# Variants of a minibinder against a DUF493 domain-containing protein

The target was a DUF493 domain-containing protein from Bacteroidota.

Target sequence: MSTEKDIQSFREKLEAVSEWPSLYMFKFIVEAEKQEEIKDIFENHEVIVKPSSKGKYVSLTIKMLASSAEQIIEKYLETNKVEGVIAL

Starting binder sequence: SSLDEAELYKAVDAAAAIPDEAERNRRLLEILEKIERDPRSFLRIAEGKSNGLVAKFLARRMVEVYWKTPLFPKLVEQLLEAKRIYKAILAAQ

Predicted starting complex, target first:
């Protein structure tokens, strides 16, 4: 079973509940030194960064006006390549 | 089952409402320890219905509550472990 089946399932869920364009909110948790890797993926969008209390982790929030499920999925696939990323 | 998502959510909310910091953190640690002893709860929290790409509703709430506590690194470790377990299950198919 490949990640293509997981992607298709997620696409179907997005299409079932969304009308396009749709304002989609991404939230990620990464180690602080990994935040630039996420920011580079969203370079044309405002990224709101909040550090954890000890500063080891940051949360990153991005609101994106998505024109399709594919646009959202592409961002998740790109960000999932970042080691230790948690998508919320 | 020993843990379910709605009961965990209620336990997290109840713990978050405790005014005394030491008691609050003790209760929050107990929740993490229960999750740790039940591998299905790890999966449900992080990977249950999201196909491994997006953390679940409960995980989002737990991040909010644990964020400023000394327990946040333990929560992160548990979420990453759940992600790893889910990927291993997919690879075994």
């Amino acid at each position: 079973m490949s990640t293509e089946k997981d992607i298709q399932s997620f696409r179907e869920k997005l299409e079932a509940v969304s009308e396009w364009p749709s304002l989609y909110m991404f939230k990620f948790i990464v180690e602080a030194e990994k935040q630039e890797e996420i920011k580079d993926i969203f370079e044309n969008h405002e990224v709101i960064v909040k550090p954890s209390s000890k500063g080891k982790y940051v949360s990153l929030t991005i609101k994106m006006l998505a024109s399709s499920a594919e646009q959202i999925i592409e961002k998740y696939l790109e960000t999932n390549k970042v080691e230790g990323v948690i998508a919320l | 089952s020993s843990l379910d998502e709605a009961e965990l959510y209620k336990a997290v909310d109840a713990a978050a409402a405790i005014p005394d910091e030491a008691e609050r953190n003790r209760r929050l640690l107990e929740i993490l320890e229960k999750i740790e002893r039940d591998p299905r709860s790890f999966l449900r929290i992080a990977e249950g219905k999201s196909n491994g790409l997006v953390a679940k509703f409960l995980a989002r709430r737990m991040v909010e509550v644990y964020w400023k506590t000394p327990l946040f690194p333990k929560l992160v470790e548990q979420l990453l472990e759940a992600k790893r377990i889910y990927k291993a299950i997919l690879a075994a198919q």

All structures and outcomes below came from computational prediction, and none from an assay.

## Trial 1: F72D and Q93M

According to the prediction, the F72D/Q93M variant bound far worse than the starting design, which remained the template, the best design so far. Binder Phe72, in helix 5, had rested against target Ile29, Ser52 and Tyr57, whereas Gln93 had only grazed target Met1. The variant could not be placed reliably. A carboxylate on that largely hydrophobic patch was the likelier cause, although the mutations were not separated.

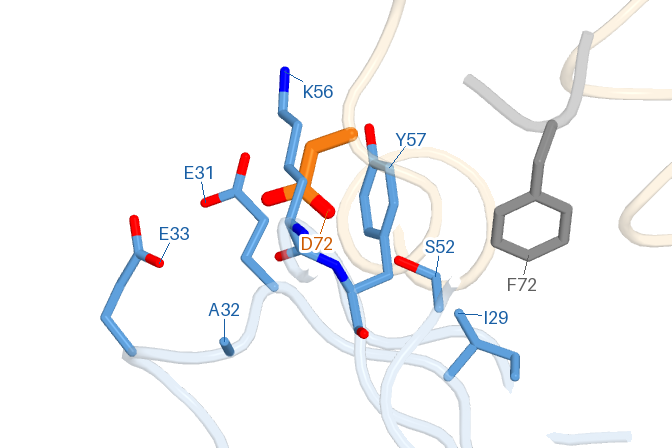
F72D laid onto the template's pose, with the old side chain in gray, the new in orange, and target residues, including Ile29, Ser52 and Tyr57, in blue. These views use one predicted model apiece and draw its polar contacts as dashes; the text goes by what most predictions agree on, which may be fewer bonds.

## Trial 2: V54W and K83Y

V54W with K83Y was a probable impairment, and a large one. In the template, Val54 had packed against target Tyr76, while Lys83 had hydrogen-bonded to target Asn80 and the Val85 backbone. No dependable pose emerged. Tryptophan may have crowded the binder's loop, or the rigid tyrosine may have failed to reproduce the lysine's bonds. Neither was kept.

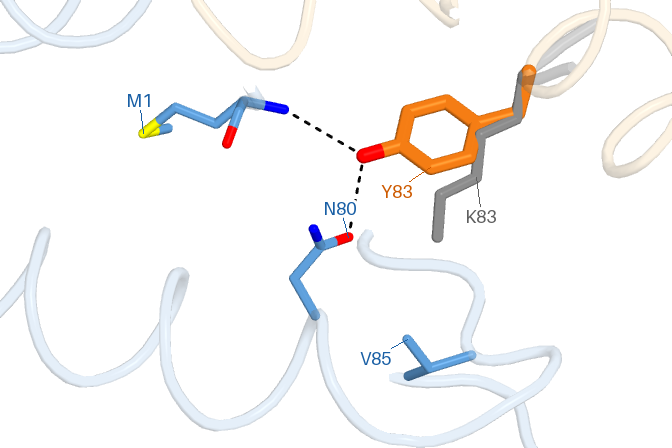
K83Y beside target Met1, Asn80 and Val85.

## Trial 3: N51G and W67F

With N51G and W67F, predicted binding went up. Binder Phe67, in helix 4, retained the tryptophan's packing against target Ile29, Lys50, Pro51, Ser52, Val58 and Ser59, and made a backbone-to-backbone hydrogen bond with target Ser53. Binder Lys68 took over the tryptophan's role of bonding to the target Pro51 backbone. Binder position 51 touched the target only lightly, before and after. The smaller ring may have fitted better, or glycine may have relaxed the loop. Both mutations entered the template.

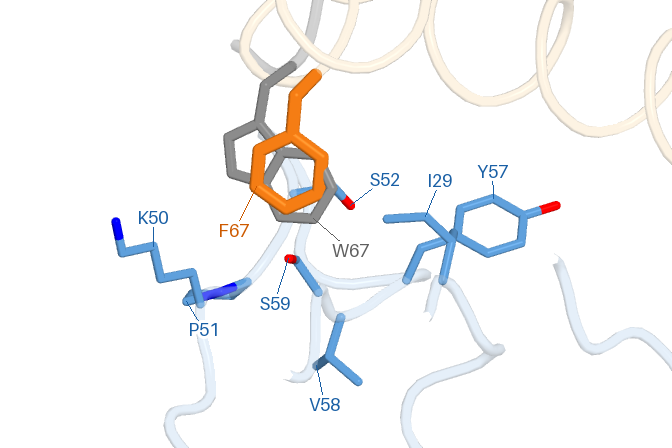
W67F among target Ile29, Lys50, Pro51, Ser52 and Ser59.

## Trial 4: F72Q

Adding F72Q was expected to make binding far weaker, and the template was retained. Without the binder's phenyl ring against target Ile29, Ser52 and Tyr57, no convincing complex was obtained. Because glutamine is neutral and was the only change, the result suggested that losing the hydrophobic ring was damaging even when no charge was introduced.

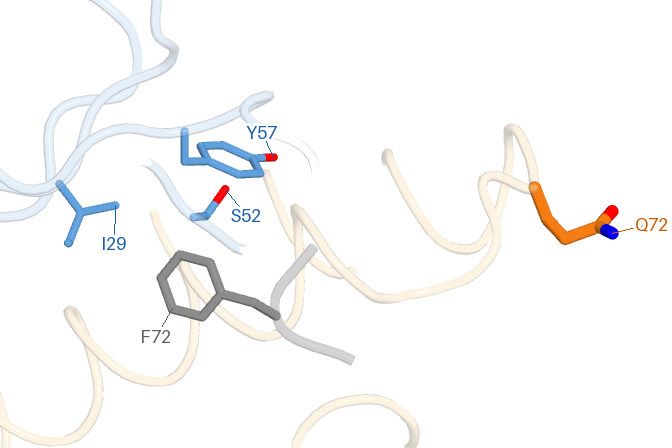
F72Q laid onto the template's pose, near target Ile29, Ser52 and Tyr57.

## Trial 5: R60H

As modelled, the R60H variant engaged the target about as strongly as the template did, and it was not adopted. Binder Arg60 had lain against target Leu88, whereas histidine met target Lys27. Binder Val54 and Phe67 lost their packing with target Tyr76 and Ile29, respectively, and binder Ala55 lost its backbone bond to target Ala87. The contacts did not explain why these losses were tolerated.

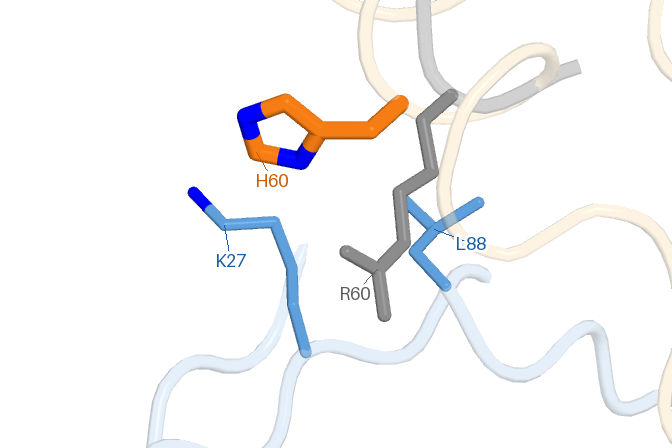
R60H with target Lys27 and Leu88.

## Trial 6: V63W

The V63W variant was predicted to bind far worse than the template and was discarded. Binder Val63 had packed against target Ile29 and Leu88. Tryptophan kept those partners and reached target Ile86, as did binder Val76, but the pose shifted. Binder Val54 left target Tyr76, and the hydrogen bonds from binder Ala55 and Lys68 to the target backbone disappeared. The indole was probably too bulky to fit without displacing the rest of the interface.

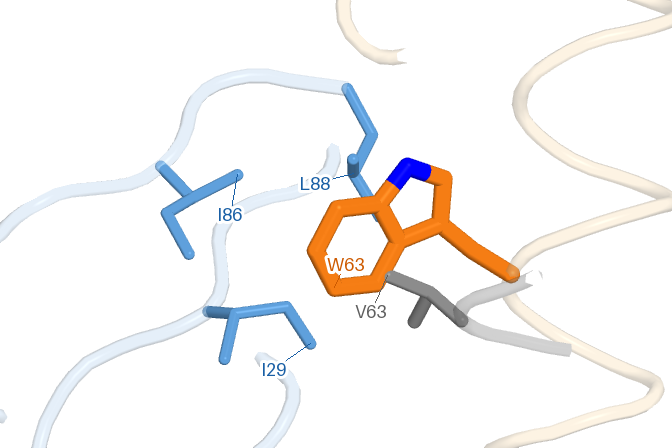
V63W with target Ile29, Ile86 and Leu88.

## Trial 7: K68T and L80N

K68T with L80N amounted to a predicted impairment, so the template stood. Binder Thr68 lacked the lysine's hydrogen bond to the target Pro51 backbone and merely brushed target Ser53. Binder Asn80 still met target Gly84 but lost the leucine's packing against target Ile86, which binder Val76 now contacted. Either the missing bond or the polar amide beside a hydrophobic residue could have been responsible.

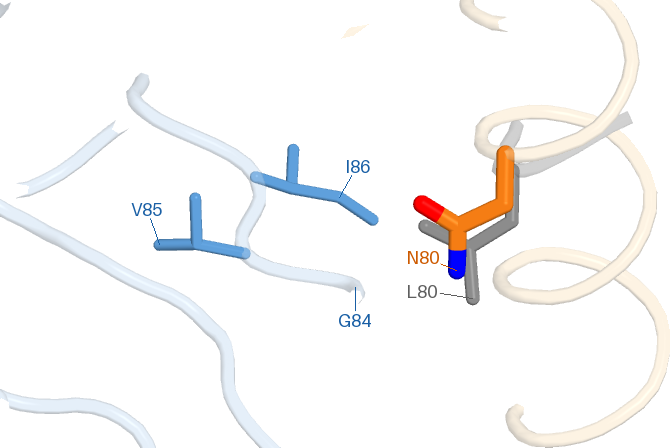
L80N near target Gly84, Val85 and Ile86.

## Trial 8: F67P

With F67P, computed binding went down sharply, and the mutation was dropped. Binder Phe67 had covered the target surface around Ile29, Pro51 and Ser59, but the variant had no trustworthy placement. Proline lacks both an aromatic ring and a backbone amide hydrogen, so it plausibly removed packing and disturbed helix 4 at once.

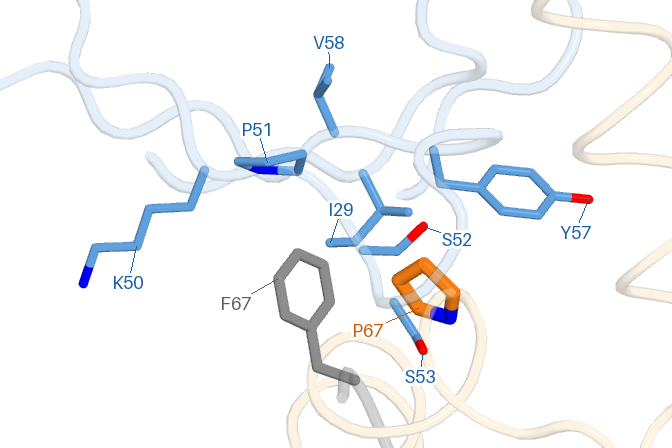
F67P laid onto the template's pose, near target Ile29, Lys50, Pro51 and Ser52.

## Trial 9: L43A

Adding L43A was predicted to make binding tighter, and the variant became the template. Neither leucine nor alanine at this helix 3 position made a persistent contact with the target, and the only change noted elsewhere was that binder Arg60 ceased to pack against target Leu88. The contacts did not account for the gain, although an adjustment within the binder was conceivable.

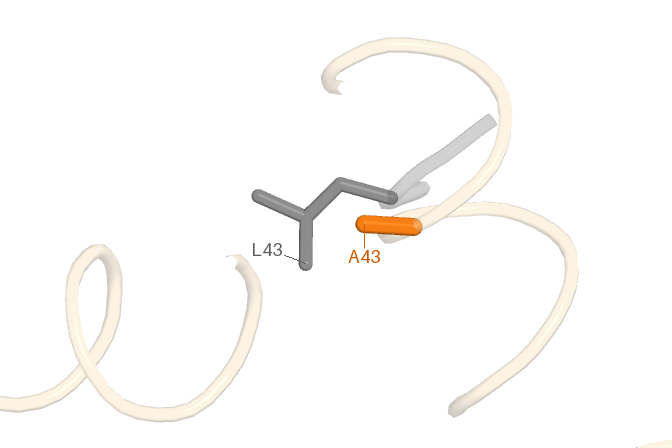
L43A, with no target residue close enough to be drawn.

## Trial 10: F72Q and L90P

In the prediction, the F72Q/L90P variant engaged the target far less strongly than the template did, and it was set aside. Binder Phe72 had packed against target Ile29, Ser52 and Tyr57, and binder Leu90 against target Thr3; the new pose was uncertain. Proline may have disrupted helix 5, but F72Q alone had already caused a large loss, so its contribution could not be judged.

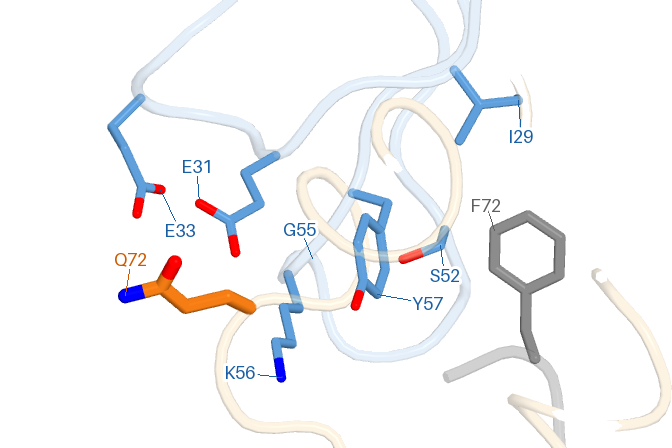
F72Q laid onto the template's pose, near target Ile29, Glu31, Ser52 and Tyr57.

## Trial 11: E47W and K56S

According to the prediction, the E47W/K56S variant bound better than the template. Binder Glu47, in helix 3, had made no lasting contact, whereas Trp47 packed against target Ile86. Binder position 56 had no steady partner as either lysine or serine. Added hydrophobic burial was a reasonable explanation, though an indirect effect of Ser56 could not be excluded. Both mutations were carried forward.

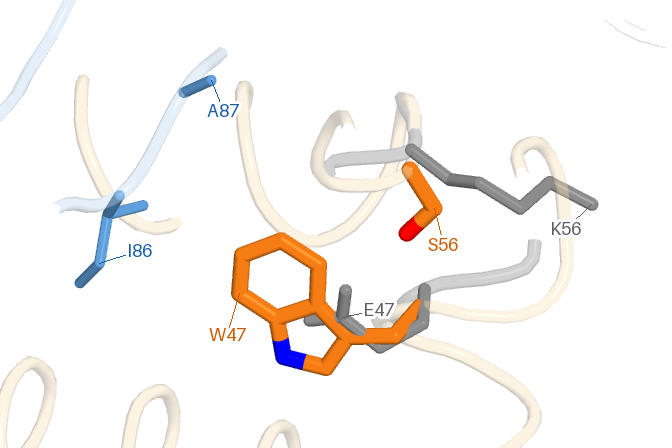
E47W and K56S with target Ile86 and Ala87.

## Trial 12: K83R

K83R was a probable wash for predicted binding, and the template kept lysine. Arginine preserved the hydrogen bond to the target Val85 backbone but lost the one to target Asn80. This suggested that a long, flexible donor suited the position and that the Asn80 bond was dispensable.

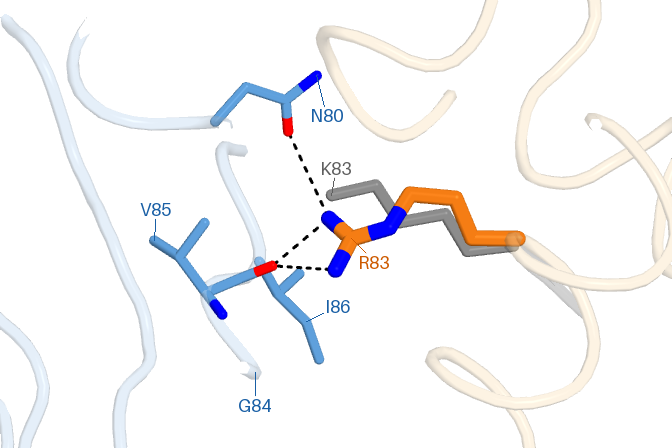
K83R near target Asn80, Gly84, Val85 and Ile86.

## Trial 13: S50Y and F72W

With S50Y and F72W, modelled binding went down, and neither was retained. Binder Tyr50 lay against target Phe10, as serine had. Binder Trp72 held target Ile29 but lost Ser52 and Tyr57. Binder Val76 gained contact with target Ile29, and binder Glu77 hydrogen-bonded to target Tyr57. However, binder Val63 and Phe67 both left Ile29, and Phe67 also left target Pro51. The larger ring may have upset this shared packing, although its effect was not isolated.

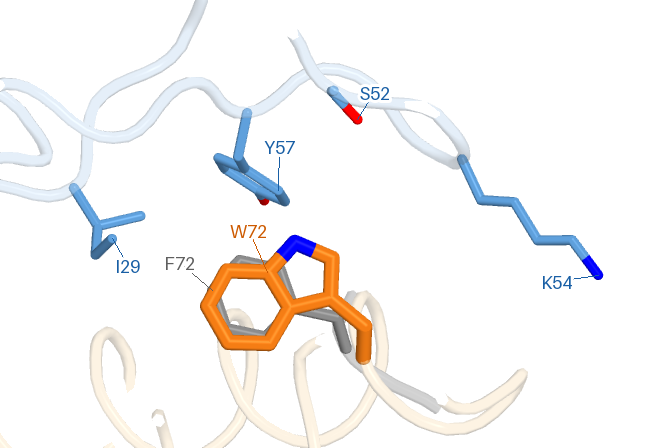
F72W with target Ile29, Ser52, Lys54 and Tyr57.

## Trial 14: V76E

Adding V76E was expected to weaken binding greatly, leaving the template unchanged. Binder Val76 had rested on target Tyr57, one helical turn from binder Phe72. The variant yielded no reliable pose, probably because a carboxylate was costly to strip of water in this hydrophobic cluster.

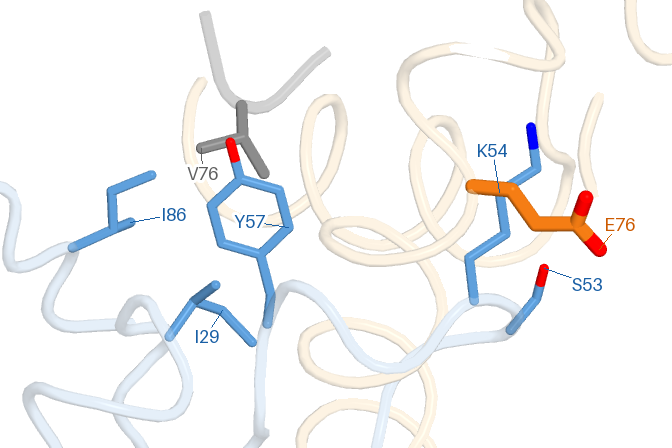
V76E laid onto the template's pose, near target Ile29, Tyr57 and Ile86.

## Trial 15: F72E and L90Y

The F72E/L90Y variant was computed to engage the target far less strongly than the template did, and it was rejected. Its position on the target was unresolved. Binder Leu90 had only skimmed target Asp6, whereas Phe72 had packed against target Ile29, Ser52 and Tyr57. F72E was thus the likelier cause, consistent with the other polar replacements there, though Tyr90 may have contributed.

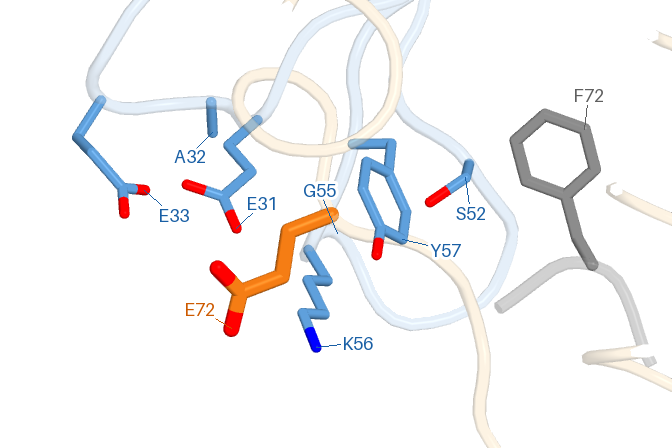
F72E laid onto the template's pose, near target Glu31, Glu33, Ser52 and Tyr57.

## Trial 16: K49R and K87E

The K49R/K87E variant was predicted to bind about as well as the template and did not replace it. Binder Lys49 had scarcely reached target Lys13, with which Arg49 formed a backbone hydrogen bond. Binder Glu87 lost the lysine's marginal contact with target Asn80. Both changes may have been too peripheral to matter, or their effects may have cancelled.

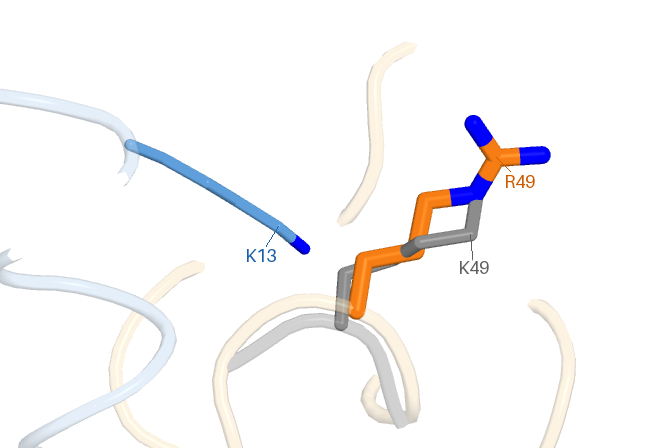
K49R beside target Lys13.

## The design carrying L43A, E47W, N51G, K56S and W67F

The best design overall was the template established in trial 11. It ranked far above the starting design, and its interface was predicted with confidence.

Final binder sequence: SSLDEAELYKAVDAAAAIPDEAERNRRLLEILEKIERDPRSFARIAWGKSGGLVASFLARRMVEVYFKTPLFPKLVEQLLEAKRIYKAILAAQ

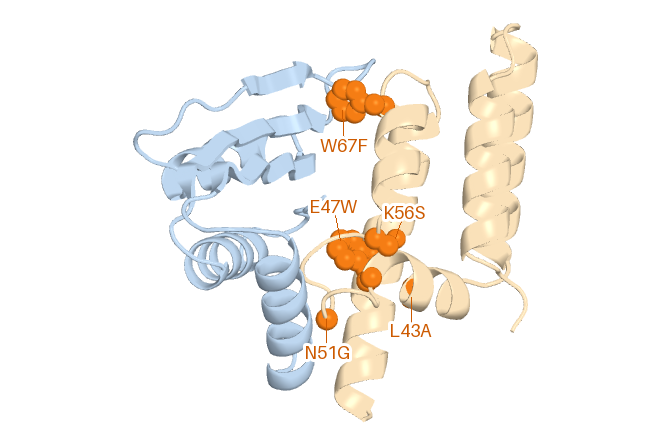
The whole final complex, with the target in pale blue, the binder in pale orange and the side chains that differ from the start as orange spheres.

The predictions favored a binder with closely fitted hydrophobic side chains around target Ile29 and Tyr57: phenylalanine at 72, an aromatic ring at 67 (phenylalanine in the best design), valines at 63 and 76, and Pro73. Binder Trp47, Leu79 and Leu80 covered a second patch at target Ile86. In the binder's loop, Leu53 met target Ile7, Leu77 and Asn80, and Val54 met target Phe10, Tyr76 and Leu88. Binder Ala55, Lys68 and Lys83 hydrogen-bonded to the target backbone, and arginine served about equally well at 83.

The predictions disfavored polar or acidic residues at binder position 72, glutamate at 76, proline at 67 and tryptophan at 63. Paired mutations also argued, less directly, against tryptophan at 54 or 72, tyrosine at 83, threonine at 68 and asparagine at 80. On this evidence, extra hydrophobic bulk was best placed where the binder had not yet reached the target, and best avoided where it was already closely packed.